Antibody recognition of the regulatory protein PAI 1

The surface this antibody covered on PAI 1, the protease synthase and sporulation negative regulatory protein of Bacillales, spanned helices, strands and loops. The helices offered aromatic and aliphatic side chains, while the strands and loops mixed hydrophobic groups with charges and exposed backbone.

Target sequence: MLLVVRKMEKDDVRNVREIAINSWENTYKSIIPEIIQRDFLDMAYNEVVLKNRLENSPFYIAELDGELIGFANFSNVKMDGAVELSAIYMKPGFESRGVGTMLLNRGIEELKPKRIYVSVETENTSGMNFYKARNFKFESEYDDNFNGHILKTTRLFLEQ

Starting antibody Fv: VH: QVQLQESGPGLVKPSETLSLTCTVSGYSINKVVLWGWIRQPPGKGLEWIGSIFGGKFTSYNPSLKTRVTISVDTSKNQFSLKLSSVTAADTAVYYCARLLLDADYFPNIGSRGVAIWGQGTMVTVSS VL: QSALTQPPSASGSPGQSVTISCTGTSSGVVNLFYVSWYQQHPGKAPKLMIYEVIERPSGVPDRFSGSKSGNTASLTVSGLQAEDEADYYCSSYAGFLSVVFGGGTKLTVL

Binder residues carry the prefix H: for the heavy chain or L: for the light chain, and unprefixed residues belong to the target. Numbering is sequential along each chain and follows no antibody scheme. All structures and outcomes here were computed from a model and, however plausible, have not been checked by experiment. Each mutant was built on and compared with the running best, initially the starting antibody.

1. The first mutant was L:Y93H + L:F96P, in CDR-L3. The tyrosine had hydrogen-bonded to D144, while the phenylalanine lay against M43, F146 and N147 and paired its backbone with that of N145. Predicted affinity was about the same, and the starting antibody was retained. The histidine found no lasting partner, the proline touched only F146, and H:N108 lost its hydrogen bond to Y142. Proline lacks an amide hydrogen, which may explain the missing backbone bond, but the contacts did not explain why these losses cost so little.

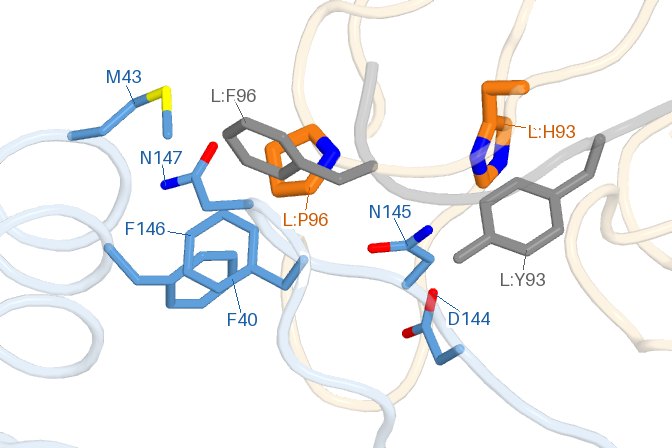
L:Y93H + L:F96P near M43, D144, N145 and F146, with old side chains in gray, new ones in orange and target residues in blue. The close-ups each come from a single predicted structure, whose polar contacts are dashed; a bond that most other predictions lack is treated as absent in the text.

2. L:N31H + L:F96S replaced a CDR-L1 asparagine that touched Y142, along with the same phenylalanine. The pair was computed to be roughly neutral and was set aside. The histidine kept Y142 and hydrogen-bonded to the D143 backbone, while the serine held only the backbone bond to N145. H:N108 switched its hydrogen bond from Y142 to D144. New polar interactions may have offset the lost packing.

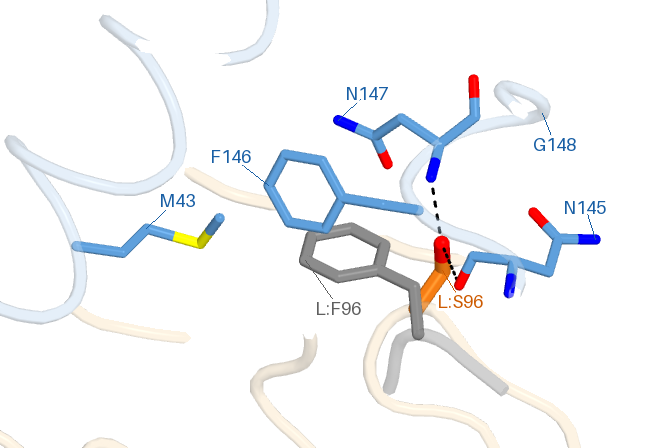
L:F96S beside M43, N145, F146 and N147.

3. H:G54L + L:N31H combined the same change beside Y142 with one at a CDR-H2 glycine that had no persistent contact. Predicted affinity increased, and this mutant became the running best. The leucine reached V49 and the histidine stayed on Y142, while H:F53 gained V49 and H:I109 gained A44. Fuller hydrophobic coverage of the helical surface was a plausible cause, although neither change was tested alone.

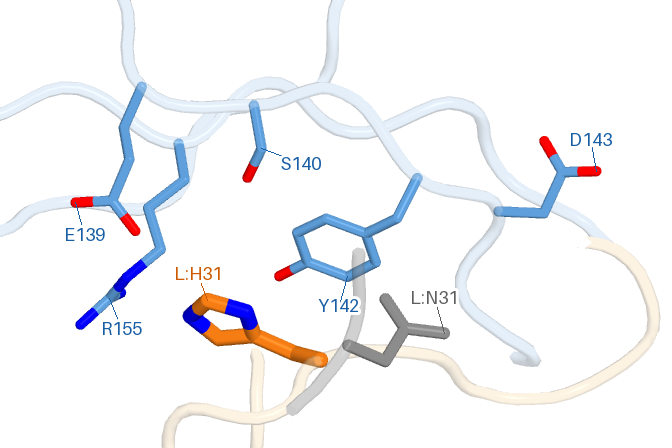
L:N31H with Y142, D143 and R155.

4. H:F106W enlarged a CDR-H3 ring that sat among W24, F40 and F146, at a residue whose backbone bonded to that of S86. There was no clear predicted gain or loss, so phenylalanine stayed. Tryptophan retained W24 and F40 but gave up F146 and the backbone bond, suggesting that this aromatic cluster could accommodate a larger ring without profiting from it.

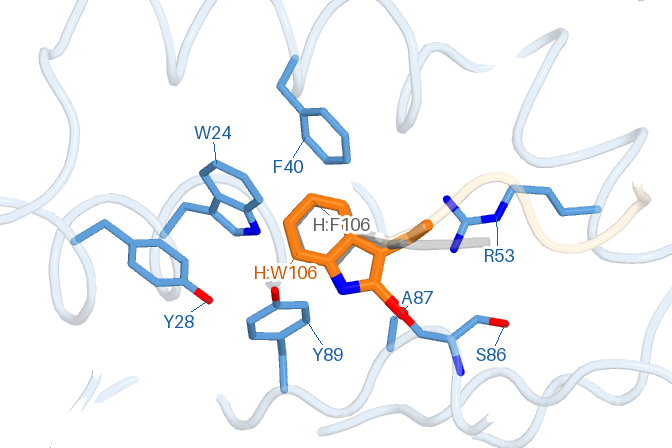
H:F106W among W24, Y28, F40 and S86.

5. In L:G95Y, tyrosine replaced a CDR-L3 glycine that only grazed D144 and N145. The mutant was a comparable predicted binder and was not kept. The ring rested on N145, but L:Y93 let go of D144 and H:L54 left V49. The added bulk apparently traded existing contacts for a new one.

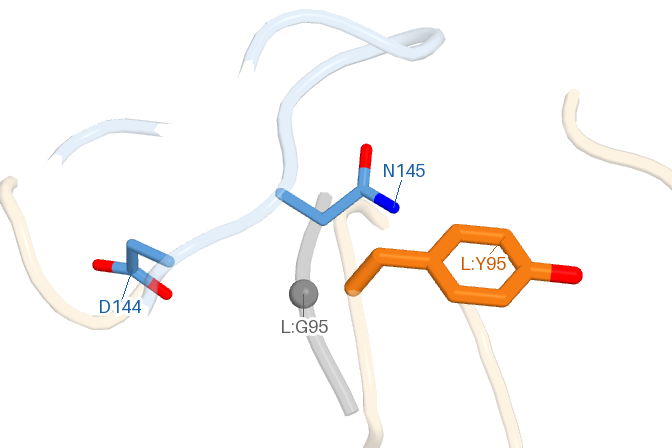
L:G95Y next to D144 and N145.

6. H:F106L + L:Y34F altered the ring amid W24, F40 and F146 and a CDR-L1 tyrosine in marginal contact with E84. Predicted affinity hardly moved, and the running best stood. The leucine touched only F40, L:F34 had no regular partner, and H:I109 lost A44. Neither the heavy-chain ring nor the light-chain hydroxyl seemed essential in this pose.

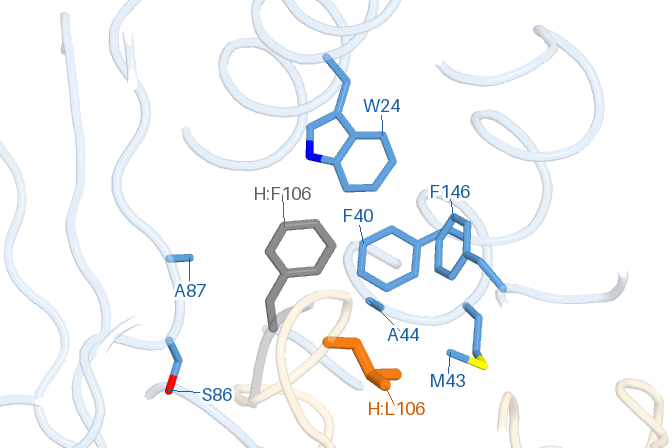
H:F106L with W24, F40, A44 and F146.

7. L:H31Y exchanged the histidine lying against Y142 for a larger aromatic residue. The change was computed to make little difference, and histidine was retained. Tyrosine reached E141 as well as Y142, but touching a flexible, charged side chain probably offered little energy.

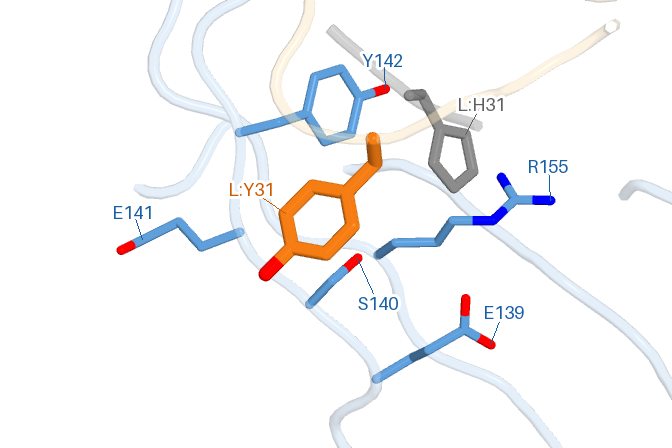
L:H31Y alongside E141, Y142 and R155.

8. L:Y34T + L:G95Y changed two lightly engaged residues, the first near E84 and the second near D144 and N145. Predicted affinity stayed level, and neither change was carried forward. The threonine made no lasting contact and the new tyrosine again met N145. H:L54 lost V49, L:E55 lost K78, and the hydrogen bond from L:Y93 to D144 disappeared. As in mutant 5, gains and losses may have cancelled.

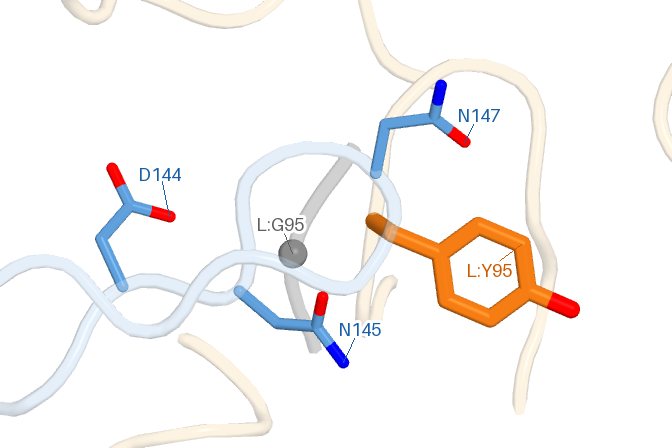
L:G95Y near D144, N145 and N147.

9. H:F57D + L:H31F replaced a CDR-H2 phenylalanine covering D42 and M43, together with the histidine on Y142. The result was a predicted loss, and the mutant was dropped. The aspartate kept only M43 and H:L54 left V49, whereas L:F31 touched both Y142 and D144. Exchanging a ring for a carboxylate near acidic D42 was the likelier liability, though the pairing left this unproven.

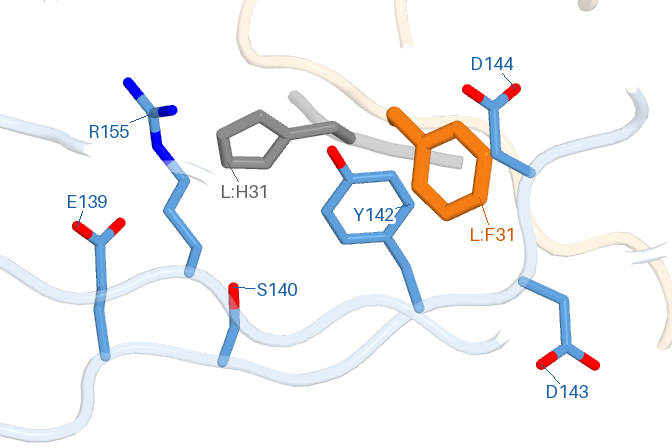
L:H31F with Y142, D144 and R155.

10. H:D104Y substituted tyrosine for a CDR-H3 aspartate that touched R53. This single change was computed to be favorable and gave the new running best. Tyrosine preserved the R53 contact and extended to A44 and V49. Along the loop, H:Y105 gained S86, and both H:F106 and H:P107 gained L151. An acid might seem the natural partner for arginine, but the aspartate had shown no salt bridge. The ring probably suited the site better because it could lie against the arginine while covering its nonpolar neighbors.

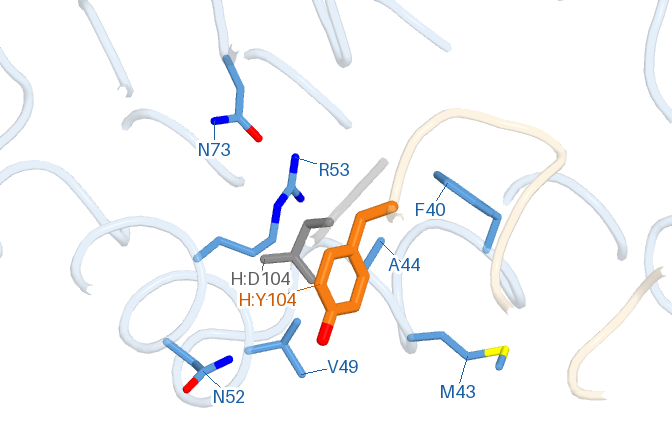
H:D104Y amid A44, V49, N52 and R53.

11. H:Y105W + L:E55L changed a CDR-H3 tyrosine set against E84, S86 and S119, and a CDR-L2 glutamate that touched M79 and hydrogen-bonded to its backbone. Predicted affinity decreased, so both original residues stayed. Tryptophan made only glancing contacts, leucine touched M79 without the hydrogen bond, and H:Y104 lost A44. A poorly fitting indole, the removal of a hydrogen-bond acceptor, or both could have been responsible.

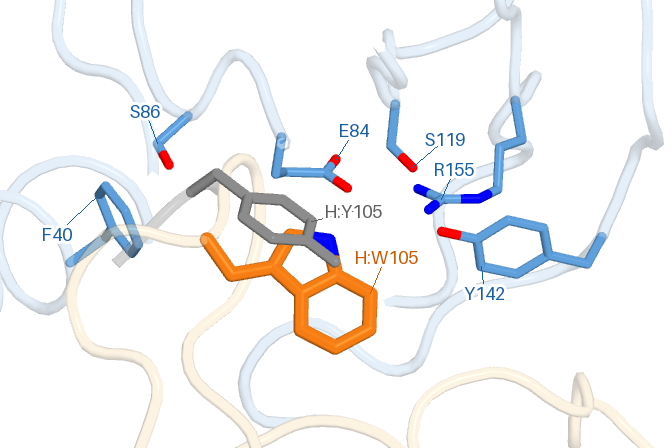
H:Y105W with E84, S86, S119 and Y142.

12. H:F106L + L:F96Y revisited two phenylalanines. The first now touched W24, I32, I36, F40, F146 and L151, and the second still met M43, F146 and N147. The mutant was about as good a predicted binder as the running best, which remained in place. Leucine lost only I32 and I36, and tyrosine reproduced its predecessor's contacts, including the N145 backbone bond. Taken with mutants 4 and 6, this suggested that hydrophobic character mattered more than exact shape at H:106.

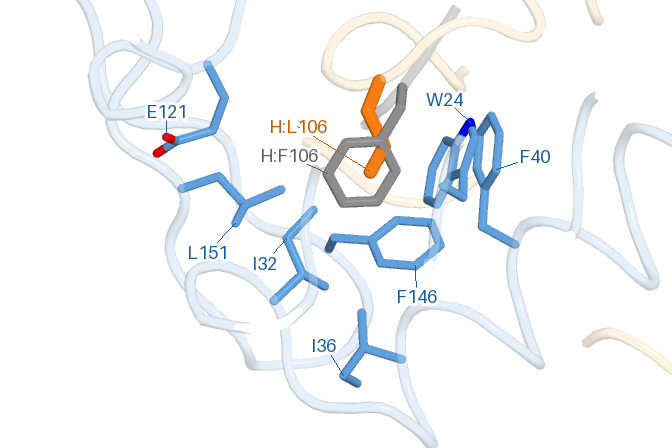
H:F106L surrounded by W24, I32, I36, F40, F146 and L151.

13. Both changes in H:L101D + H:I109P lay in CDR-H3, where the leucine had no stable target partner and the isoleucine touched F40 and M43. They produced a predicted gain and were carried forward. The pose shifted, placing the proline against R155, while the aspartate stayed off the target. H:S59 and the backbone of H:T58 formed hydrogen bonds to N147, although H:Y105 lost E84 and H:P107 lost D144 and L151. Proline restricts backbone motion and may have favored a different loop shape, but its effect could not be separated from that of the aspartate.

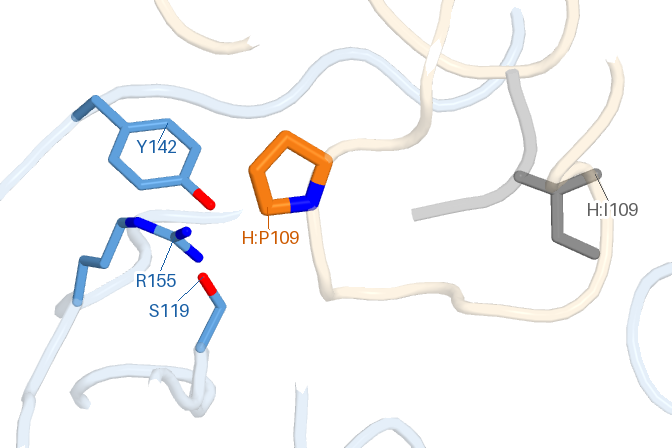
H:I109P near S119, Y142 and R155, with the previous binder superimposed on the new pose.

14. H:F57L + H:P109N replaced the ring over D42 and M43 and the proline against R155. Predicted affinity decreased sharply, and the mutant was discarded. Leucine held only M43, and asparagine lay against F40 and F146 instead of R155. The bond from H:T58 to N147 vanished, as did the contacts of H:L54 with V49 and H:Y105 with S75. Reduced coverage of the helix, a looser loop and a polar amide among aromatic rings were all possible contributors.

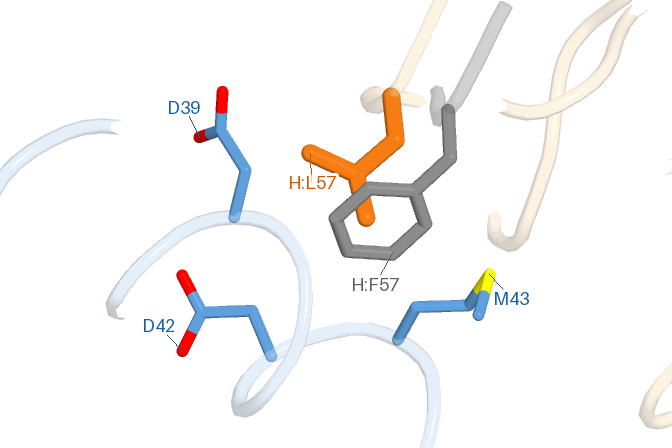
H:F57L beside D39, D42 and M43.

15. L:F33N put a small amide in place of a CDR-L1 ring that touched Y142 and R155. This mutant was a poorer predicted binder, and phenylalanine was kept. Asparagine retained R155 but not Y142, and the hydrogen bonds from H:T58 and H:S59 to N147 were lost. Contacts gained elsewhere with Y28, T153 and K78 did not compensate. The ring probably helped to steady the pose by spanning the tyrosine and the arginine.

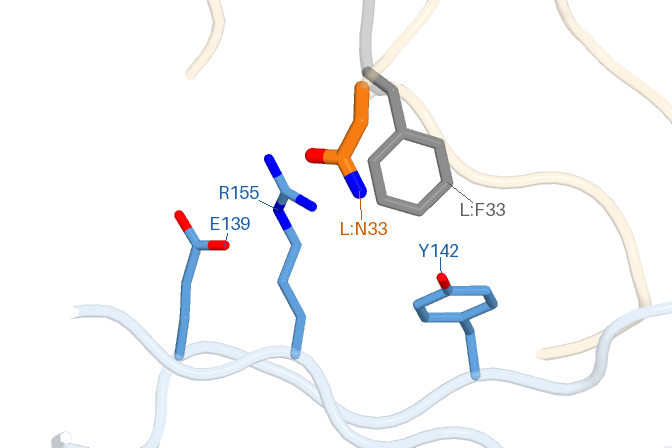
L:F33N with E139, Y142 and R155.

The best design overall was mutant 13, which carried H:G54L + H:L101D + H:D104Y + H:I109P + L:N31H. It was a far better predicted binder than the starting antibody, and its interface was modelled with confidence.

Final sequences: VH: QVQLQESGPGLVKPSETLSLTCTVSGYSINKVVLWGWIRQPPGKGLEWIGSIFLGKFTSYNPSLKTRVTISVDTSKNQFSLKLSSVTAADTAVYYCARLLDDAYYFPNPGSRGVAIWGQGTMVTVSS VL: QSALTQPPSASGSPGQSVTISCTGTSSGVVHLFYVSWYQQHPGKAPKLMIYEVIERPSGVPDRFSGSKSGNTASLTVSGLQAEDEADYYCSSYAGFLSVVFGGGTKLTVL

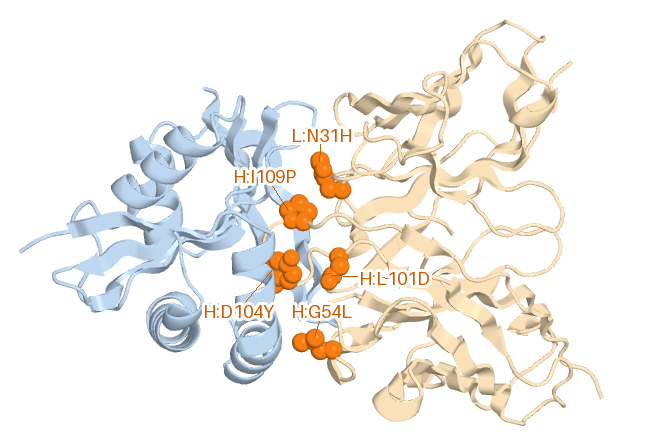
The whole final complex, with the target in pale blue, the binder in pale orange and side chains that differ from the start as orange spheres.

On the helical surface, the predictions favored broad hydrophobic coverage. The clearest case was tyrosine at H:104, across A44, V49 and R53. Leucine at H:54 met V49, and phenylalanines at H:53 and H:57 covered M43. The cluster around W24 and F40 accepted phenylalanine, leucine or tryptophan at H:106 about equally.

Over the strands and loops, the predictions favored an aromatic ring at L:33 against Y142 and R155, and proline at H:109 together with aspartate at H:101. Polar contacts completed the final interface: H:T58 and H:S59 bonded to N147, H:N108 to E84 and nearby backbone, and L:E55 to the M79 backbone, while L:E52 formed a salt bridge with K78. Positions L:31, L:34, L:93, L:95 and L:96 appeared tolerant, although they were varied only before the pose shifted.

The predictions argued directly against a small polar residue at L:33. On the weaker evidence of paired changes, they also discouraged removing the ring at H:57, enlarging H:Y105, making L:E55 nonpolar, or replacing H:P109 with asparagine.